An antibody Fv against the ribonuclease P protein component from Eggerthellaceae

The Fv covered a surface of the ribonuclease P protein component made up of a helix near the N terminus, neighbouring strands and loops, and a stretch of the C-terminal helix. All structures and binding outcomes described here were computational estimates, and none was measured.

Target sequence: MRNTIKSSTEISSIFTHGKRYNTSGMTLIVLDAQHGPSGRVAFIAGKKNGNAVWRNAAKRRMRALCADFGGSISGLDIVFLAKRRILQLPYQKLQNEGMKIMRSLRKEEAQRNEQEA

Starting Fv: VH: DVQLQESGPSLVKPSQTLSLTCSVTGDSISSQSWSWIRKFPGNRLEYMGYVSSEGTTYYNPSLKSRISITRDTSKNQYYLDLNSVTTEDTATYYCANGLLRYWGQGTLVTVSA VL: DIVLTQSPATLSVTPGNSVSLSCRASQSVNDFLHWYQQKSHESPRLLIKYASTRASGIPSRFRGRGRGTRFRLSINSVETEDFGMYFCQQSNSNPYTFGGGTKLEIK

The two are predicted to dock like this:
Amino acid sequence: MRNTIKSSTEISSIFTHGKRYNTSGMTLIVLDAQHGPSGRVAFIAGKKNGNAVWRNAAKRRMRALCADFGGSISGLDIVFLAKRRILQLPYQKLQNEGMKIMRSLRKEEAQRNEQEA
Amino acid sequence: DVQLQESGPSLVKPSQTLSLTCSVTGDSISSQSWSWIRKFPGNRLEYMGYVSSEGTTYYNPSLKSRISITRDTSKNQYYLDLNSVTTEDTATYYCANGLLRYWGQGTLVTVSA
Amino acid sequence: DIVLTQSPATLSVTPGNSVSLSCRASQSVNDFLHWYQQKSHESPRLLIKYASTRASGIPSRFRGRGRGTRFRLSINSVETEDFGMYFCQQSNSNPYTFGGGTKLEIK
């Protein structure tokens, strides 16, 4: 199941104020959850990087990667932002780089929750 | 565990430039956005602006031509410059991250002849 | 600019009793309304984000509700450490704006 960020105001806030984690094929931009306790995700491929065919393929790849990472993280809003090269890189490279970031984020959120309990 | 601390002069003369530094520890300033806020006598808070992780800025229109927010990623610091100050700029100045989760202690700046 | 109007300006309460603070916006801020506590000689501390979500480490006696233009912060069984100033802040539109504050003081 995928919790999706729908508001343009919330997306804009993530781009402006979110913490950026770069990989070779995408950037993960992370903010505290803006709406409710559940984590949410969005997948964004800019028109400057490619046409509609490229954008749909890039988003599809990021959705697959997000599923491999275990989906959203409770307490966080995460934007997956495609870089132009995302379709030119091996899937496993994208998977390894992204998993490292997602595991670190889950660990930090787990520690924060323990301190609150 | 992000910590912010303001530094700079506590007294500035009218027409001069108020210059403040925010020192950030516990995170890289290049990874997110950073804000300045001030609190006037009488408990009125005003959002002044931010600098983003990409270096772009937003300034409150009330301060538009007088304010500048810059950063130095090698020192992990960001800065406020407020030009042409008057006594009405007397306030406690706070630095904070972009969504105001982490705040500095604040520094009182008095503008007086 | 979006004007946030807080009421009452001062609220006197005996510890152990419950209180409710009001914030009204001049136009809809959806749920992009946040609550801060500021004690004397301290910086503001985030209590509630996005109208109803408690910030990390905030006790459950603090509860926020509202959407659009009308918001409330409730404090059940006020403790002596809760006295101080309370501000609402909106992040729906730039510039972000703050309410004028409510002073919570001992009765």

HC and LC denote the heavy and light chains, each numbered sequentially rather than by an antibody scheme. In the starting model, the HC lay against target T16, H17, K19, R20, L31 and D32. The LC met target T9, E10, H17, D32 through H35, R112 and E116. Each design was made from, and compared with, the parent sequence, meaning the best one found up to that point.

Design 1. LC S56T, in CDR-L2, was predicted to be tolerated, with essentially no change. The serine had rested against target R112 and E116 in the C-terminal helix, whereas the threonine rested against R112 alone. Threonine keeps the hydroxyl and adds a methyl group, and neither that extra bulk nor the lost E116 contact seemed to matter. The parent sequence was kept.

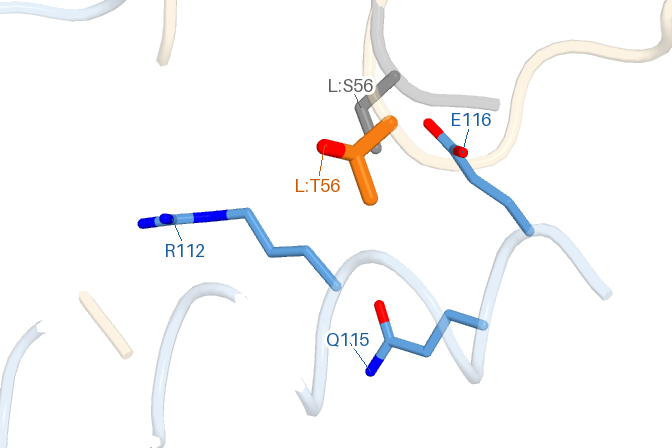
LC S56T is shown near target R112, Q115 and E116, with the old side chain in gray, the new one in orange and target residues in blue. Dashes in these pictures mark polar contacts in a single prediction; only those that persist from model to model count as bonds in the text.

Design 2. The framework replacement LC K49S was predicted to be severely damaging. The lysine had formed a salt bridge with target D32, on a strand, and with serine in its place the complex could not be modelled reliably. A short, neutral side chain offers neither the reach nor the charge to pair with that carboxylate, which probably explained the loss. LC K49 stayed.

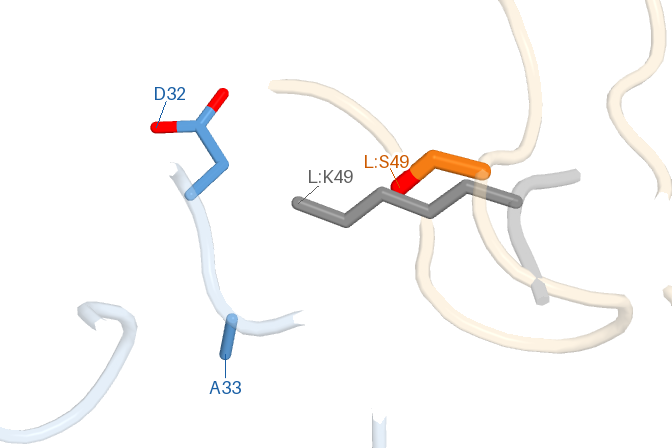
LC K49S is shown with target D32 and A33.

Design 3. HC S31Q, in CDR-H1, was predicted to be advantageous. The serine had held target R20 through a hydrogen bond between the two backbones. Glutamine preserved it, added a hydrogen bond to the R20 backbone and lay against target K19. Its longer, amide-tipped side chain appeared well suited to a strand with backbone groups available for pairing. This design became the parent sequence.

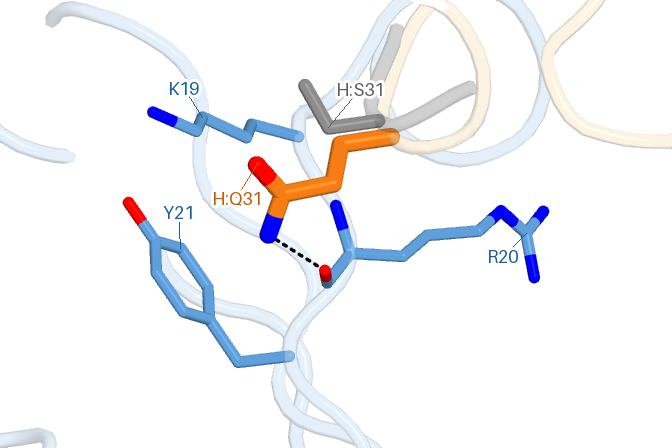
HC S31Q is shown with target K19, R20 and Y21.

Design 4. For LC Y96A, in CDR-L3, the predicted effect was damaging. The tyrosine had hydrogen-bonded to target H17, at the end of the helix near the N terminus, while alanine made no consistent contact with the target. Removing the ring and its hydroxyl presumably left the histidine less well supported from the LC side. The replacement was dropped.

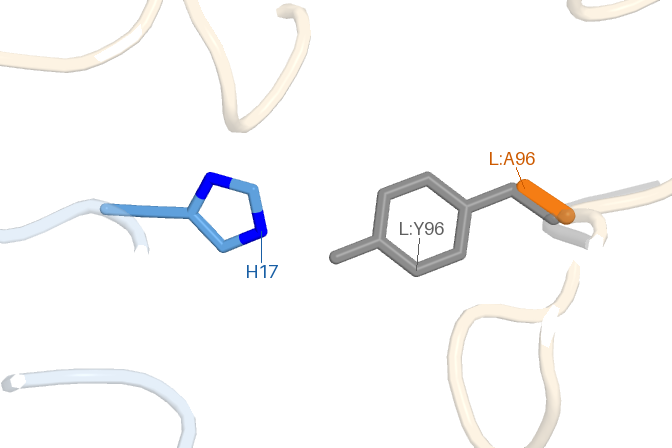
LC Y96A is shown with target H17.

Design 5. HC G98R/LC N92R, in CDR-H3 and CDR-L3, was predicted to be severely damaging. The HC glycine had only grazed target H17, and the LC asparagine had only grazed target T9. With both arginines present, no dependable binding arrangement emerged. Crowding near H17 was one plausible cause, since glycine fits where arginine often cannot, but the effects of the two replacements could not be separated. Neither was kept.

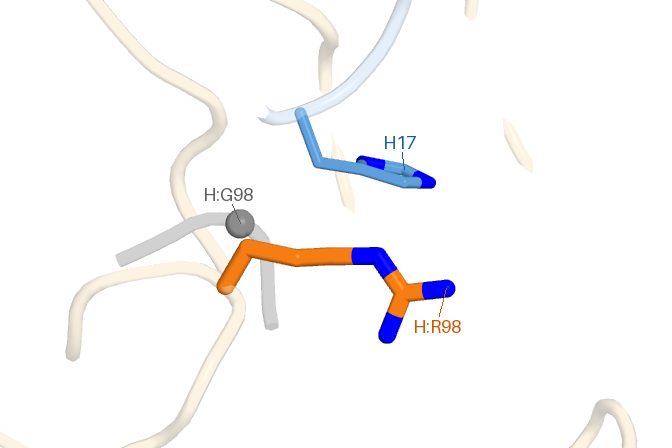
HC G98R is shown with target H17.

Design 6. HC S52N, in CDR-H2, was predicted to be neutral. Serine and asparagine alike sat just at the edge of contact with target T16. The amide found no new partner, so the exchange of one small polar residue for another apparently left the interface much as it was. The parent sequence remained in place.

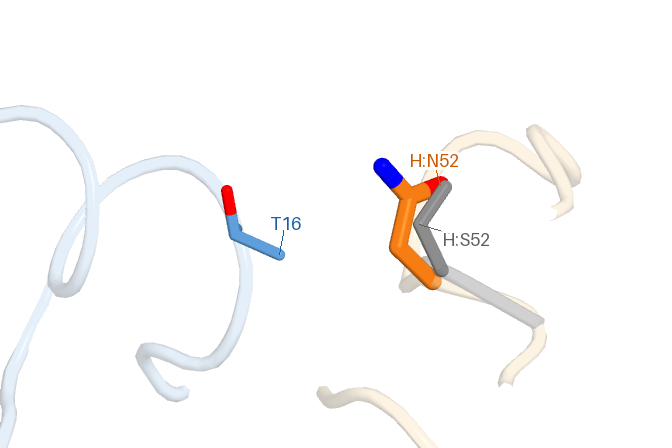
HC S52N is shown with target T16.

Design 7. A damaging effect was predicted for HC R101N, in CDR-H3. The arginine had lain against target D32 and formed a salt bridge with it, whereas the shorter, uncharged asparagine made no lasting target contact. Together with design 2, this suggested that D32 was best met by positive charge from both chains, with LC K49 alone unable to compensate. The arginine was retained.

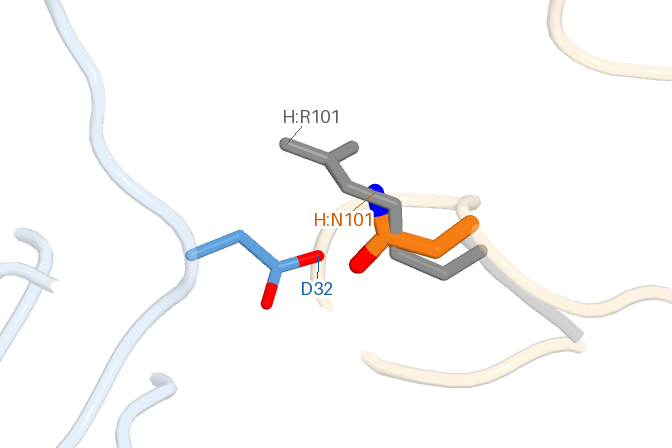
HC R101N is shown with target D32.

Design 8. LC N30K/S91D, in CDR-L1 and CDR-L3, was predicted to be advantageous. Neither original residue had engaged the target consistently. The lysine now reached target T9 and hydrogen-bonded to it, while the aspartate still had no regular target partner. The new bond offered a possible explanation, but an indirect contribution from LC D91 could not be excluded because the replacements came together. Both entered the parent sequence, alongside HC S31Q.

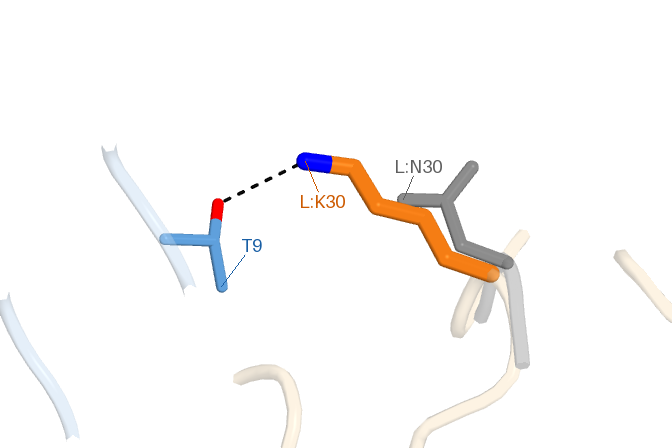
LC N30K is shown with target T9.

Design 9. HC S33N, in CDR-H1, was predicted to be severely damaging. The serine had sat against target H17 and hydrogen-bonded to it, and the asparagine variant gave no reliable model of the complex. Asparagine can also form hydrogen bonds, so polarity alone was evidently insufficient. The likelier requirement was a side chain small enough to fit close to the histidine. HC S33 was kept.

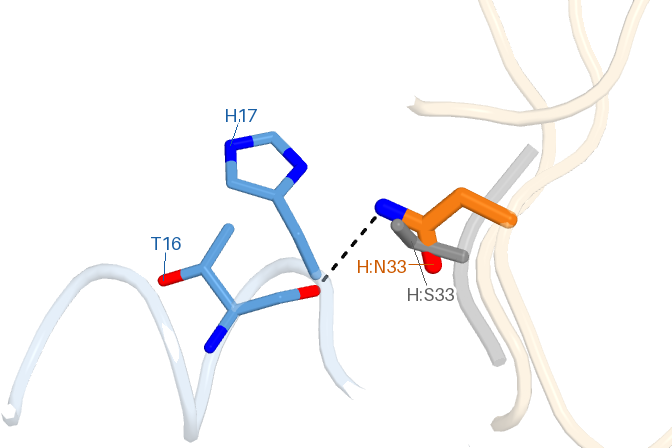
HC S33N is shown with target T16 and H17.

Design 10. With LC S56G, the prediction was again a tolerated change at this CDR-L2 position. In the parent sequence the serine lay against target R112, whereas glycine merely brushed target E116. Since both enlarging and removing the side chain had made little difference, this contact with the C-terminal helix seemed peripheral. The replacement was not carried forward.

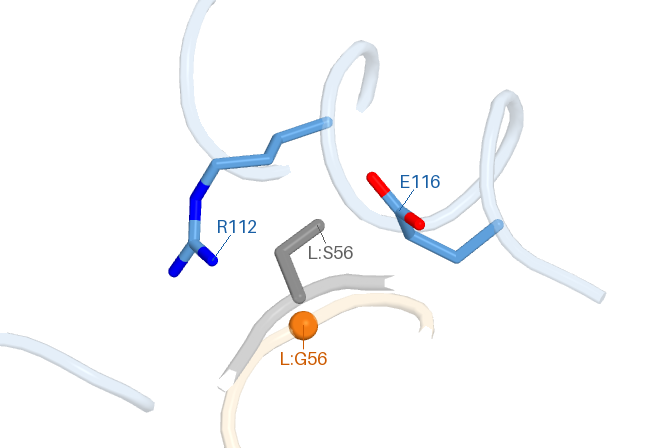
LC S56G is shown with target R112 and E116.

Design 11. HC E54S/R101L, in CDR-H2 and CDR-H3, was predicted to be severely damaging. The glutamate had formed a salt bridge with target R20 and the arginine with target D32, and neither serine nor leucine held a contact with the target. The penalty exceeded that of HC R101N, which was consistent with a contribution from the R20 pairing. However, HC E54S was not tried alone, and leucine might itself have suited the acidic D32 less than asparagine did. The parent sequence stood.

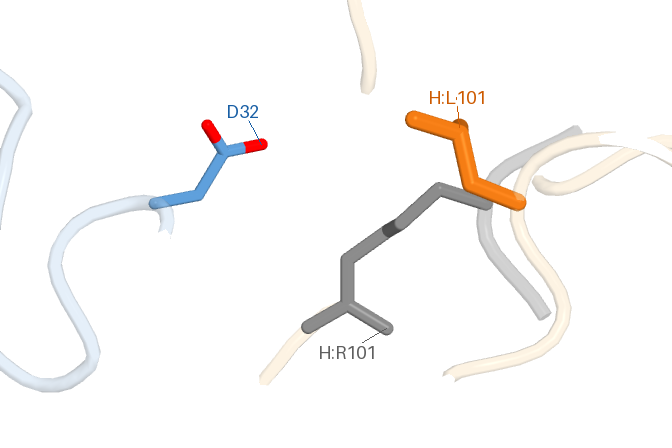
HC R101L is shown with target D32.

Design 12. LC K30Q, in CDR-L1, was predicted to be tolerated, performing about as well as the parent sequence. Glutamine hydrogen-bonded to target T9 just as lysine had. A positive charge therefore appeared unnecessary here, and what both residues shared was a polar tip on a side chain longer than the original asparagine. With no clear gain, the lysine was retained.

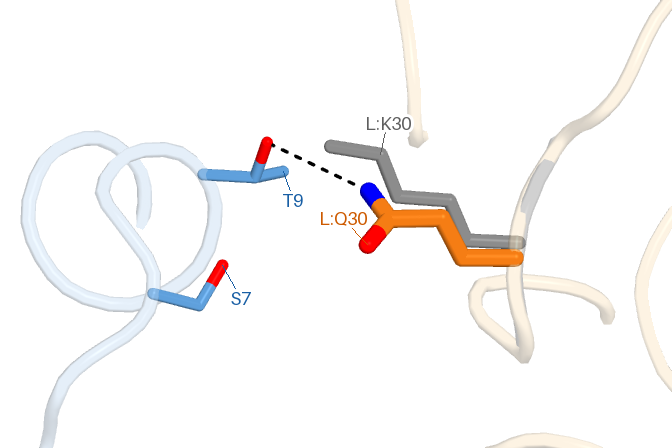
LC K30Q is shown with target S7 and T9.

Design 13. The CDR-H1 replacement HC Q32Y was predicted to be damaging. Glutamine had lain against target K19, and tyrosine kept that contact while adding a hydrogen bond to the same lysine. The contacts thus did not explain the decline. A rigid ring may have fitted the loop less comfortably than flexible glutamine, and an added hydrogen bond was no guarantee of improvement. HC Q32 stayed.

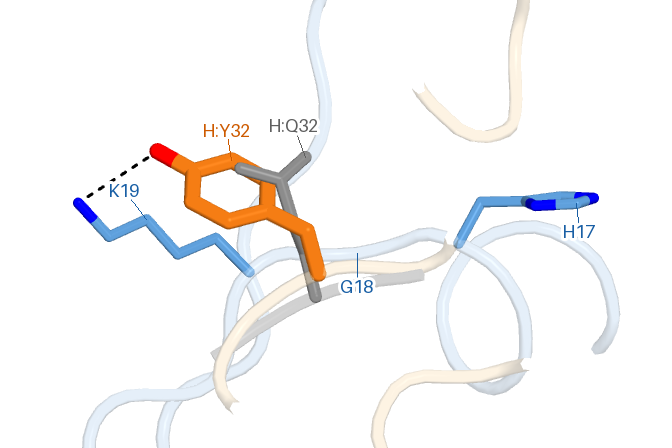
HC Q32Y is shown with target H17, G18 and K19.

Design 14. An advantageous effect was predicted for LC D31H, in CDR-L1. The aspartate had hydrogen-bonded to target H35. Histidine gave up that bond and instead hydrogen-bonded to target E10 and to the backbone of target Q34, linking the helix with the nearby loop. The imidazole can donate hydrogen bonds, and the replacement also removed a negative charge near E10, so either feature could have helped. It joined the parent sequence.

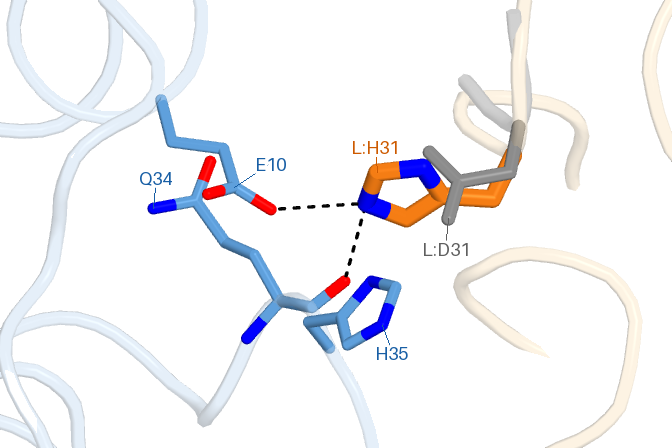
LC D31H is shown with target E10, Q34 and H35.

Design 15. HC S33F, in CDR-H1, was predicted to be severely damaging. Phenylalanine still lay against target H17 but could not make the serine's hydrogen bond. Elsewhere, HC Y50 lost contact with target T16 and H17, and HC Q31 lost the extra bond it had made to the target R20 backbone. On the other chain, LC K30 settled against target T9, LC F32 met target S13, and LC H31 gained a hydrogen bond to target Q34. The bulky ring seemed to have shifted the Fv, and the LC gains did not make up for the HC losses. The design was set aside.

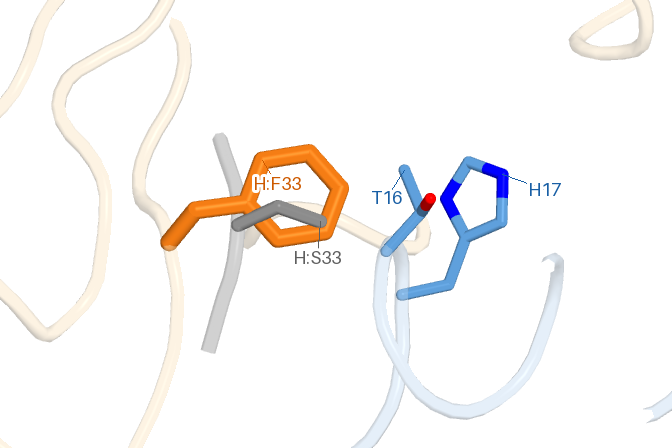
HC S33F is shown with target T16 and H17.

Design 16. For HC S33R, the predicted effect was also severely damaging. With arginine replacing the serine that had nestled against and hydrogen-bonded to target H17, the Fv could not be placed on the target with confidence. An amide, an aromatic ring and a long cation had now all fared badly here, pointing to their greater size as the shared problem. The serine was retained.

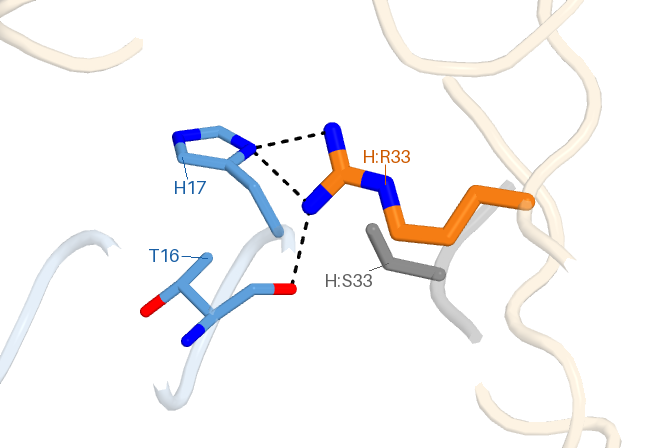
HC S33R is shown with target T16 and H17.

Design 17. LC Y96D, in CDR-L3, was predicted to be severely damaging. The tyrosine had both hydrogen-bonded to target H17 and rested against it, while aspartate made no persistent target contact. Like alanine, it was probably too short to reach the histidine. The heavier penalty may have reflected an unpaired charge in the vacated space, although the parent sequence had also changed since design 4. LC Y96 was kept.

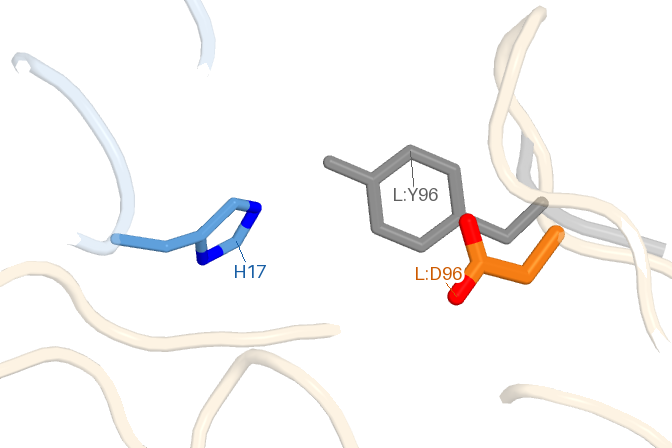
LC Y96D is shown with target H17.

Design 18. HC Q31R, in CDR-H1, was predicted to be tolerated, with no net gain. Arginine preserved the glutamine's hydrogen bonding to the target R20 backbone and extended its contact from target K19 to R20 and Y21. Meanwhile, HC D27 lost its salt bridge with target K19. The broader contact and the lost charge pair may have cancelled out. The parent sequence was unchanged.

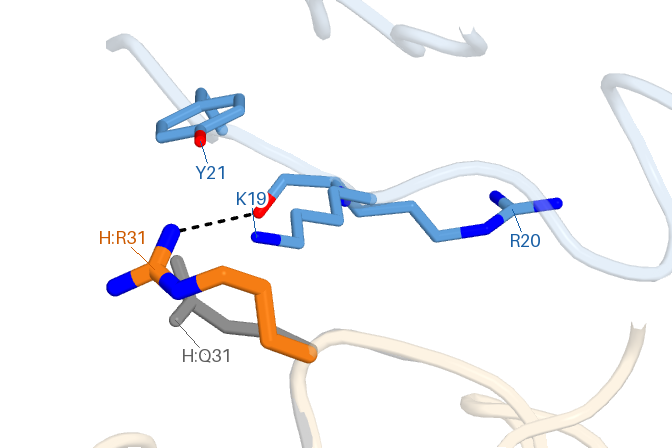
HC Q31R is shown with target K19, R20 and Y21.

The best sequence overall was design 14, which carried HC S31Q and LC N30K/D31H/S91D. It was predicted to be a large improvement on the starting Fv, and its interface was modelled with confidence.

Final Fv: VH: DVQLQESGPSLVKPSQTLSLTCSVTGDSISQQSWSWIRKFPGNRLEYMGYVSSEGTTYYNPSLKSRISITRDTSKNQYYLDLNSVTTEDTATYYCANGLLRYWGQGTLVTVSA VL: DIVLTQSPATLSVTPGNSVSLSCRASQSVKHFLHWYQQKSHESPRLLIKYASTRASGIPSRFRGRGRGTRFRLSINSVETEDFGMYFCQQDNSNPYTFGGGTKLEIK

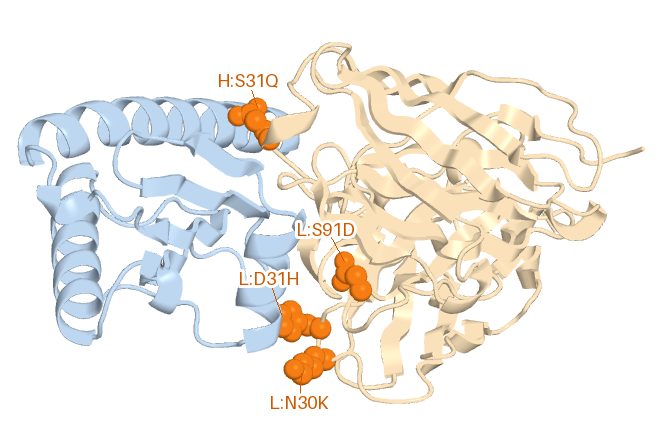
The whole final complex is shown with the target in pale blue, the Fv in pale orange and the side chains that differ from the start as orange spheres.

Taken together, the predictions favored a binder built around target H17 and D32. H17 was best served by a small hydroxyl side chain at HC 33 and a tyrosine at LC 96 that could both reach it and hydrogen-bond to it, with HC Y50 and L99 lying alongside. D32 called for long, positively charged side chains at LC 49 and HC 101.

Around that core, the predictions favored polar residues with reach. Glutamine or arginine at HC 31 engaged the target R20 backbone, and histidine at LC 31 bridged target E10 and the Q34 backbone. Lysine or glutamine at LC 30 met target T9, although this was modelled only in the presence of LC D91. The acidic HC D27 and E54 paired with target K19 and R20, but their separate contributions were not established. LC 56 and HC 52 accepted the small replacements tried without benefit.

The predictions argued against enlarging HC S33, shortening LC Y96, removing either positive charge facing target D32, placing tyrosine at HC 32, and introducing arginines at HC 98 and LC 92 together.